Biochemist: The target is an ABM domain-containing protein from Actinomycetota: MIIRVTDTAIDPEDLERCTRMLKDHITPALASLSGSRGIEIHVRVDESHGDLVEVAVVSRWDHRDAMELAVRSDEYTDAMAELRPLFQQAPIVRIFELVD

The starting binder is an antibody Fv, numbered sequentially along each chain: VH: DVQLQESGPSLVKPSQTLSLTCSVTGDPSTFKPWSWIRKFPGNRLEYMGFVRKSGSAEYNPSLKSRISITRDTSKNQYYLDLNSVTTEDTATYYCANWELDYWGQGTLVTVSA VL: DIVLTQSPATLSVTPGNSVSLSCRASQSVDAYVHWYQQKSHESPRLLIKYTKKLESGIPSRFSGSGSGTDFTLSINSVETEDFGMYFCQQDLYGPITFGGGTKLEIK

Predicted starting complex, target first:
């Protein structure tokens, strides 16, 4: 099981727009592909210093190849291109293997 | 339309601080980070860093303690300060938006004794 | 830092011929490669976002392909206005980095 976490920060006034775009475009783009095992959108709720809100997309995959096909899809990259102007920092991407 | 114009001295002496201003018109950029990029002789581009709406900034680690990027929201201006310059800081300096699809015209800064 | 290596450094072409410019990343950057053109005395101009997405107003003779670590900018039937510098750029991992450039010049 491969887990991909994509984390960034956004302006609070863009939060509702950002989460709507993630739900409407990113979640379906990742969920519809073979090997997809769940997609979650996380909004950080513990307070950090500063005015920004951290948002993450956590996705689960059977294999790394399935994950790579998904993040290269037109649906995903079109949605990311529309979201990019909302980012207040470069995304941090981490890829994990689940240990059970 | 968004227009960006860099301004500042074209000649700076070694060990001094290079200070540049980016003036932005045609777009209220309060929601987007603004970036500084430089192009060295020989066509190498270096992303220097950006400043957020909040005034916090992130910098290329290569410039670490020498760089400061700030903003004045009331003037719609963005500032670059680069301390302790050497001749290796000679470059054309650009400001740009976060998406890097709007660039200023660039200003050549020569560092020379 | 992610190193982007562009090749060749200089590419000489007769107008009307087609060319391909290479950009290699030191580790996978997924599809997060963007291509810029810079002509003499001008600022960089964005041509392609996300490997293959052509920007508005860019001629259709430009196209991009690749993924992971290997990326290509293709120009079908080069025109005289296409000569200049071409840079790739990645923004998946900070800091944002650029390739060293390919100079496209008349043969």
């Amino acid at each position: 099981m491969i887990i991909r976490v994509t984390d960034t920060a956004i302006d609070p006034e863009d939060l509702e727009r950002c989460t709507r775009m993630l739900k409407d475009h990113i979640t379906p783009a990742l969920a519809s592909l073979s090997g997809s095992r769940g997609i979650e959108i996380h909004v950080r709720v513990d307070e950090s210093h500063g005015d920004l809100v951290e948002v993450a997309v956590v996705s689960r995959w059977d294999h790394r190849d399935a994950m790579e096909l998904a993040v290269r899809s037109d649906e995903y990259t079109d949605a990311m291109a529309e979201l990019r102007p909302l980012f207040q920092q470069a995304p941090i991407v981490r890829i994990f293997e689940l240990v059970d | 339309d968004v227009q960006l114009q860099e301004s500042g001295p074209s000649l700076v002496k070694p060990s001094q601080t290079l200070s540049l201003t980016c003036s932005v018109t045609g777009d209220p950029s309060t929601f987007k980070p603004w970036s500084w990029i430089r192009k060295f002789p020989g066509n190498r581009l270096e992303y220097m860093g950006f400043v957020r709406k909040s005034g916090s900034a992130e910098y290329n680690p290569s410039l670490k303690s020498r760089i400061s990027i700030t903003r004045d929201t009331s003037k719609n201006q963005y500032y670059l300060d680069l301390n302790s310059v050497t001749t290796e800081d000679t470059a054309t300096y650009y400001c740009a938006n976060w998406e890097l699809d709007y660039w200023g015209q660039g200003t050549l800064v020569t560092v020379s004794a | 830092d992610i190193v982007l290596t562009q090749s060749p450094a200089t590419l000489s072409v007769t107008p009307g011929n087609s060319v391909s410019l290479s950009c290699r990343a030191s580790q996978s950057v997924d599809a997060y490669v963007h291509w810029y053109q810079q002509k003499s005395h001008e600022s960089p101009r964005l041509l392609i976002k996300y490997t293959k997405k052509l920007e508005s107003g860019i001629p259709s003779r430009f196209s991009g392909s690749g993924s992971g670590t290997d990326f290509t900018l293709s120009i079908n039937s080069v025109e005289t206005e296409d000569f200049g510098m071409y840079f790739c750029q990645q923004d998946l991992y900070g800091p944002i980095t650029f390739g060293g450039g390919t100079k496209l010049e008349i043969k």

How does it sit?

Structural biologist: Every structure and binding outcome here is computed, and none is measured. Heavy P33, F50, R52 and W98 gather around the target's loop at F87 to A90, while heavy K53 pairs with target D11 and E13. The light chain lies along a helical stretch, with light K52 and K53 meeting target D74 and D78. Light D30 and D91 form salt bridges with target R4 and R84.

Biochemist: Evaluate the effect of heavy F50->S + light D30->M on affinity.

Structural biologist: Predicted affinity drops sharply, and the binder has no reliable placement. Heavy F50 rests against target Q89, and light D30 pairs with target R4 while touching V71. Losing the ring, the charge or both could be responsible.

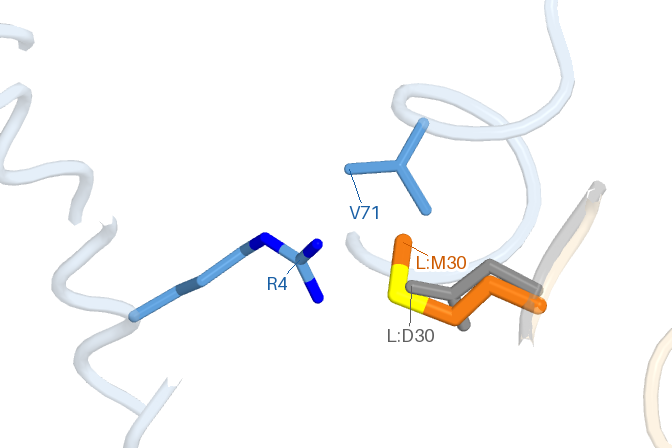
Light D30->M overlaid on the earlier pose near target R4 and V71, with the old side chain gray, the new orange and target residues blue. In every panel, a dashed line is a polar contact in that particular model; a bond that most other predictions lack is treated as absent in the text.

Biochemist: Does it bind better with heavy E58->Y + light K52->L?

Structural biologist: No, it is predicted to be far worse, with no trustworthy pose. Heavy E58 only grazes target Q89, whereas light K52 makes a salt bridge to target D74 that leucine cannot. I suspect that loss, though neither swap is isolated.

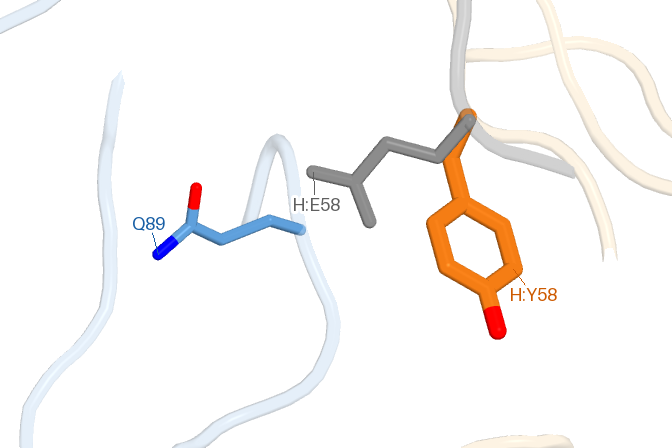
Heavy E58->Y overlaid on the earlier pose near target Q89.

Biochemist: Determine whether heavy F50->W + light D30->Y retains, exceeds or falls short of the starting binding.

Structural biologist: It falls far short in the prediction, again without a dependable pose. Tryptophan keeps a ring for target Q89 but needs more room, and tyrosine offers target R4 no charge. The starting design remains the incumbent.

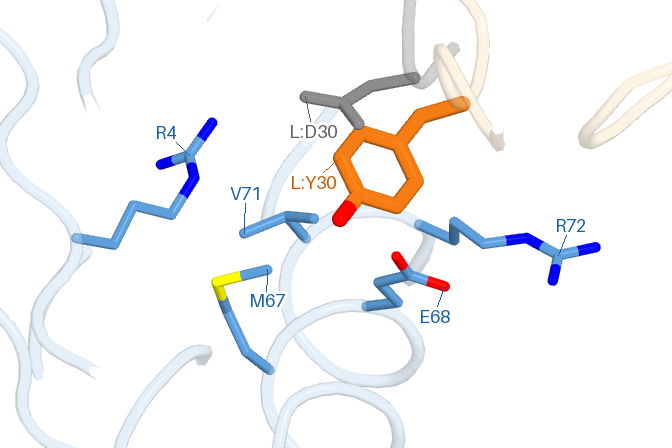
Light D30->Y with target R4, M67, E68, V71 and R72.

Biochemist: What does heavy R52->P do to affinity?

Structural biologist: Predicted affinity increases, making this the incumbent. The CDR-H2 arginine lies against target L52 and Q88 and hydrogen-bonds to the Q88 backbone; proline merely brushes Q88. Elsewhere, heavy W98 gains target P91 and light D30 gains target R72, while light K53 loses D74. The local contacts don't explain the improvement, though proline may stiffen the loop favorably.

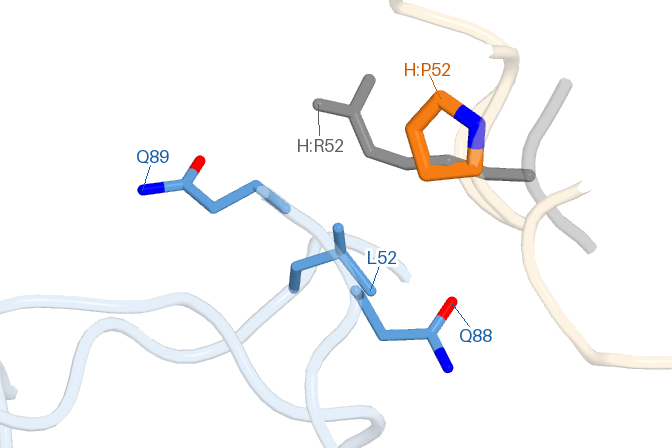
Heavy R52->P with target L52, Q88 and Q89.

Biochemist: Is binding better with light Y32->V + light I96->V?

Structural biologist: Yes, better as modelled, and both swaps carry forward. Light Y32 in CDR-L1 only skims target Y76 and M80; light I96 and the two valines make no persistent target contact. However, light H34 now hydrogen-bonds to target R84 and packs against it, and light S67 regains target R72. Smaller side chains may let their neighbors settle.

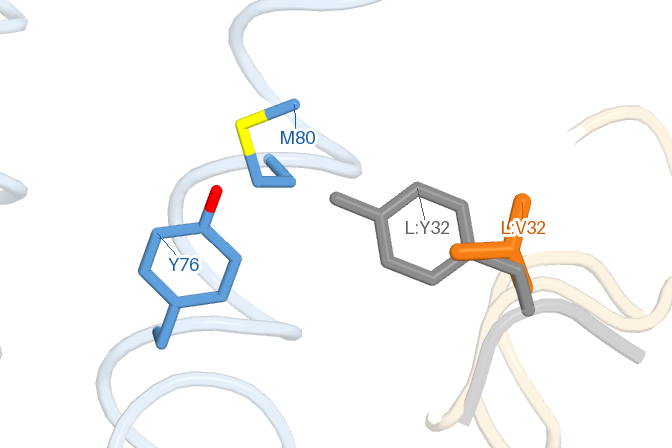
Light Y32->V with target Y76 and M80.

Biochemist: Does light S28->R + light K52->Q match, exceed or fall short of the incumbent?

Structural biologist: Its predicted binding falls well short, and the pose shifts. Light S28 gives up a hydrogen bond to target R72, and the arginine pairs with target D65 and E68, close to the like-charged R64. Light Q52 loses the salt bridge to target D74. The new ion pairs apparently don't compensate for disturbing the old arrangement.

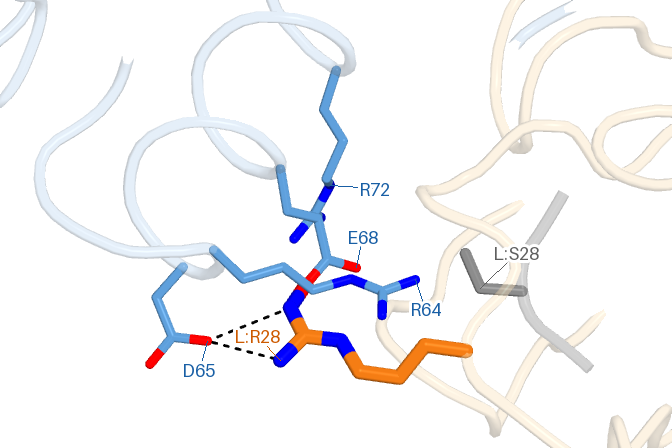
Light S28->R with target R64, D65, E68 and R72.

Biochemist: Assess the effect of heavy F31->Y + light K49->M.

Structural biologist: Computed affinity increases, so this becomes the incumbent. Either ring at heavy 31 just grazes target Q88. At light 49, in the framework, methionine keeps lysine's packing on target A81 but loses its backbone hydrogen bond. A neutral chain may suit that alanine, but the contacts don't settle which swap helps.

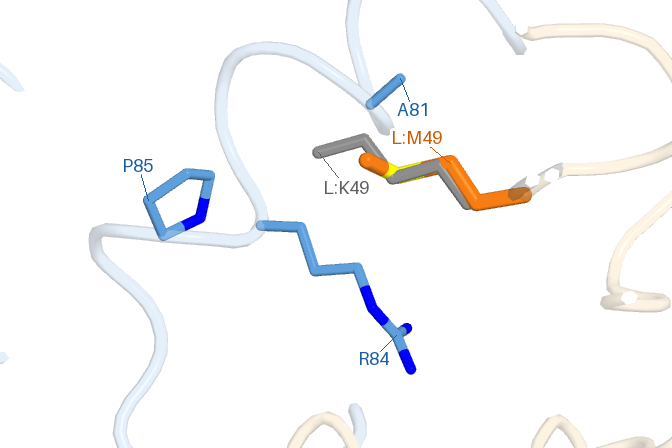
Light K49->M with target A81, R84 and P85.

Biochemist: Does heavy Y31->S + heavy P33->K improve binding?

Structural biologist: No, the prediction is much worse. Serine loses the faint contact with target Q88. Heavy P33 in CDR-H1 sits against Q88, and lysine keeps that contact while adding hydrogen bonds to the backbone of target P85 and F87. Meanwhile heavy W98 loses its packing on target Q88 and Q89.

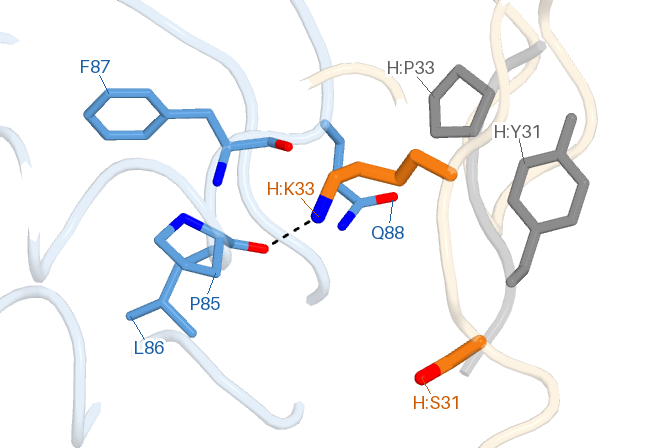
Heavy P33->K and Y31->S with target P85, L86, F87 and Q88.

Biochemist: Where does heavy P33->K alone stand against the incumbent?

Structural biologist: Far short in predicted binding, so this swap can hurt by itself. Lysine makes the same backbone bonds, but heavy W98 loses its hydrogen bond to target F87 and its packing on Q88. Heavy K53 also leaves target L52 and gains E13. The long side chain may compete with tryptophan for the loop.

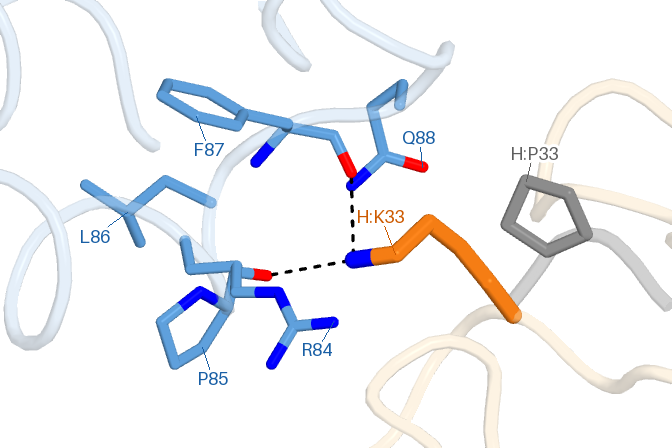
Heavy P33->K with target R84, P85, L86, F87 and Q88.

Biochemist: Evaluate heavy P33->K + light M49->K.

Structural biologist: There is no discernible effect on predicted affinity, and the incumbent stays. Heavy K33 trades proline's packing on target Q88 for backbone bonds to R84, P85 and F87, while light K49 loses target A81. Heavy W98 suffers the same losses as in the previous step, so those cannot be decisive alone. The contacts don't explain the recovery.

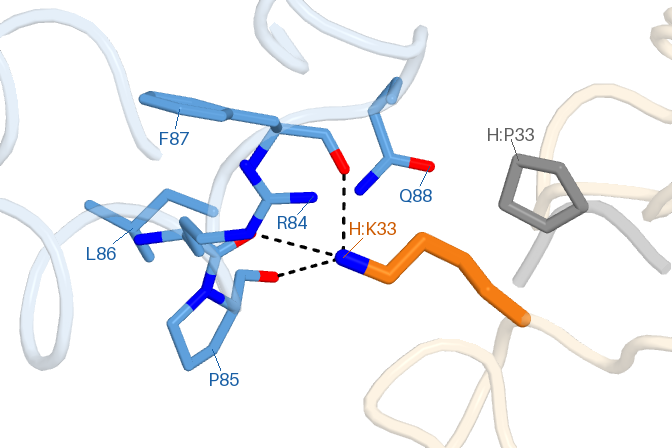
Heavy P33->K with target R84, P85, L86, F87 and Q88.

Biochemist: Would heavy W98->F + light D30->W bind better?

Structural biologist: No, far worse by prediction, with no credible pose. Heavy W98 in CDR-H3 touches target R84 and F87 through A90, and hydrogen-bonds to the F87 backbone. Phenylalanine is smaller and lacks the ring NH. Light 30 also loses its charge partnership with target R4, so either swap could be to blame.

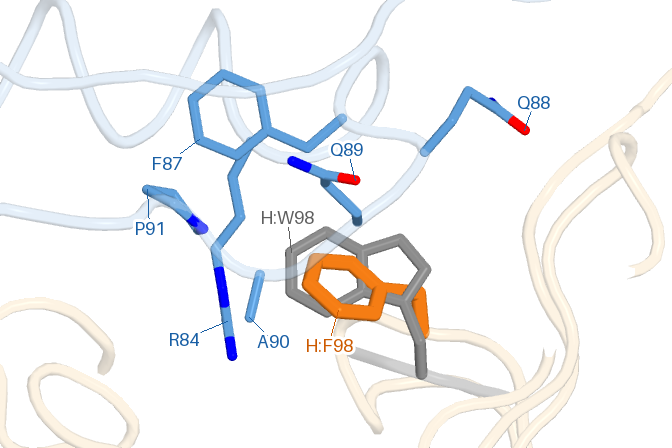
Heavy W98->F with target R84, F87, Q88, Q89, A90 and P91.

Biochemist: Determine how heavy P33->R + heavy E58->Y compares with the incumbent.

Structural biologist: Modelled binding falls far short. Arginine keeps target Q88 and bonds to the P85 backbone, while tyrosine loses glutamate's slight contact with target Q89. Heavy W98 loses packing on target R84 and Q88, which again suggests that a long side chain at heavy 33 disturbs it.

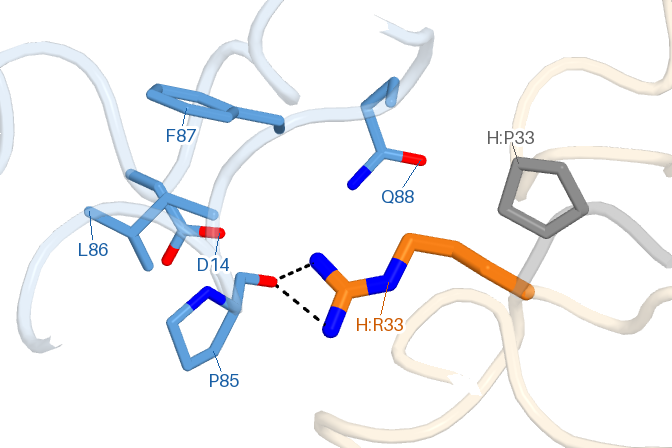
Heavy P33->R with target D14, P85, L86, F87 and Q88.

Biochemist: What is the effect of heavy P33->K + light Y93->F?

Structural biologist: Predicted affinity decreases greatly. Light Y93 in CDR-L3 only brushes target V93 and I95, and phenylalanine packs properly on V93. But heavy K33 again bonds to the target's P85 and F87 backbone as heavy W98 loses hold there. The result resembles lysine alone, so it says little about phenylalanine.

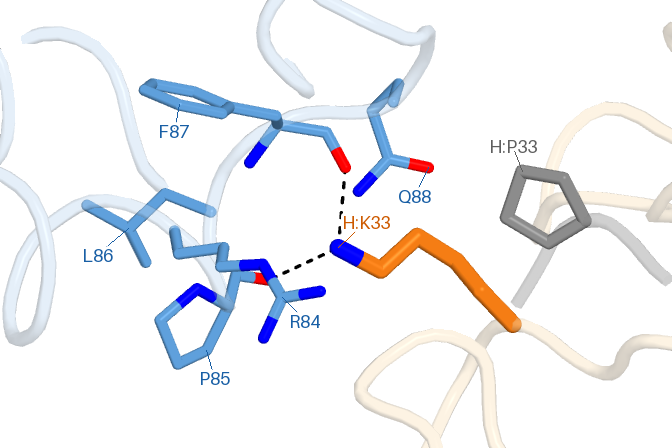
Heavy P33->K with target R84, P85, L86, F87 and Q88.

Biochemist: Is binding stronger with heavy K53->Q + light M49->K?

Structural biologist: No, it is predicted to be worse. Heavy K53 pairs with target D11 and lies against D51 and L52; glutamine keeps only L52. Light 49 touches target A81 as either residue. Losing a positive charge beside two aspartates is a plausible cause, though it isn't isolated.

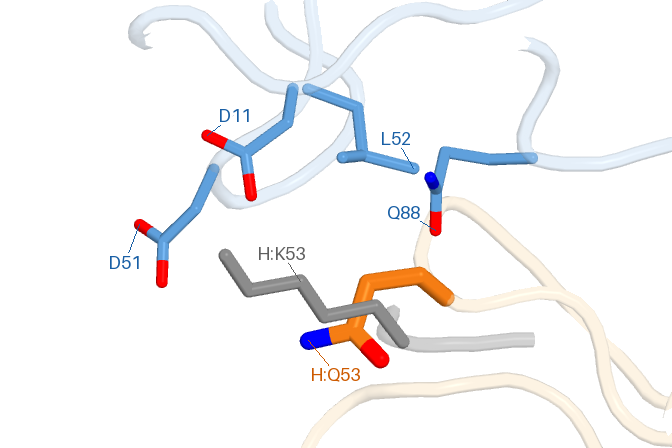
Heavy K53->Q with target D11, D51, L52 and Q88.

Biochemist: Does light S28->R + light D30->R retain, exceed or fall short of the incumbent's binding?

Structural biologist: It is computed to fall far short, and no convincing pose emerges. The original serine bonds to target R72 and the aspartate pairs with target R4. Two arginines would face those positive charges, so repulsion is a reasonable inference.

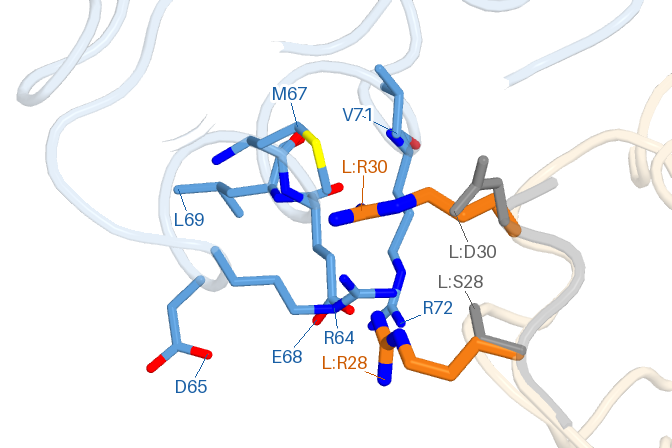
Light D30->R and S28->R overlaid on the earlier pose near target R64, D65, M67, E68, L69, V71 and R72.

Biochemist: Evaluate the effect of light H34->E + light D91->Y.

Structural biologist: Predicted affinity falls steeply. Glutamate replaces histidine's hydrogen bond to target R84 with a salt bridge, while tyrosine gives up aspartate's bridge to R84 and packs on target A90 and P91. Light Y50 also loses R84. This arginine seems to need its particular arrangement of partners, beyond simply having an acid nearby.

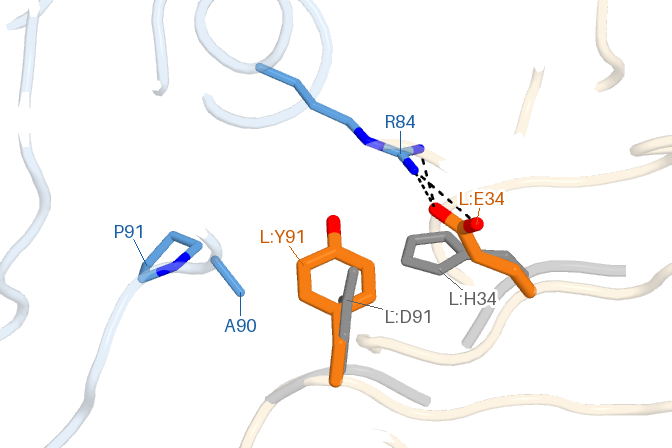
Light D91->Y and H34->E with target R84, A90 and P91.

Biochemist: Which design is best overall?

Structural biologist: The one carrying heavy F31->Y + heavy R52->P + light Y32->V + light K49->M + light I96->V. It has a confidently modelled interface and is predicted to bind far better than the start: VH: DVQLQESGPSLVKPSQTLSLTCSVTGDPSTYKPWSWIRKFPGNRLEYMGFVPKSGSAEYNPSLKSRISITRDTSKNQYYLDLNSVTTEDTATYYCANWELDYWGQGTLVTVSA VL: DIVLTQSPATLSVTPGNSVSLSCRASQSVDAVVHWYQQKSHESPRLLIMYTKKLESGIPSRFSGSGSGTDFTLSINSVETEDFGMYFCQQDLYGPVTFGGGTKLEIK

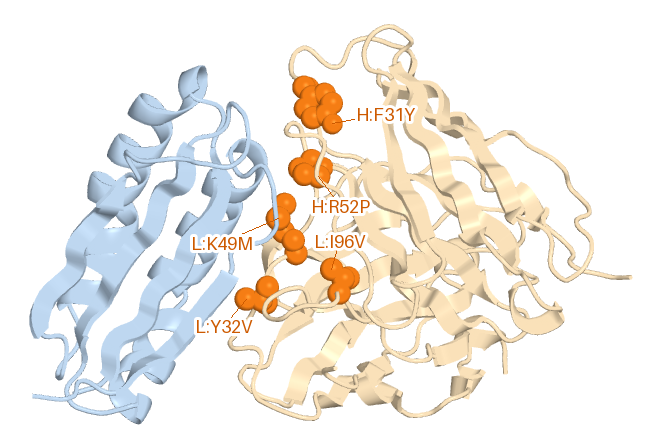
The final complex, target pale blue and binder pale orange, with side chains that differ from the start as orange spheres.

Biochemist: So what does this target want from a binder?

Structural biologist: The predictions favor aromatic packing on the target's F87 to A90 loop from heavy W98 and F50, with compact prolines at heavy 33 and 52. They favor light D91, H34 and Y50 together around target R84, and light M49 and L92 against target A81 and V93.

Charges should complement the target: light D30 for R4, heavy K53 for D11, and light K52 and K53 for D74 and D78, with a small polar light S28 for R72. Most of this rests on paired swaps or contacts alone, so individual contributions are uncertain.

The predictions discourage removing those salt bridges, putting arginines at light 28 and 30, and, in most combinations, placing a long basic side chain at heavy 33. They favor preserving the existing network over adding hydrogen bonds that disturb it.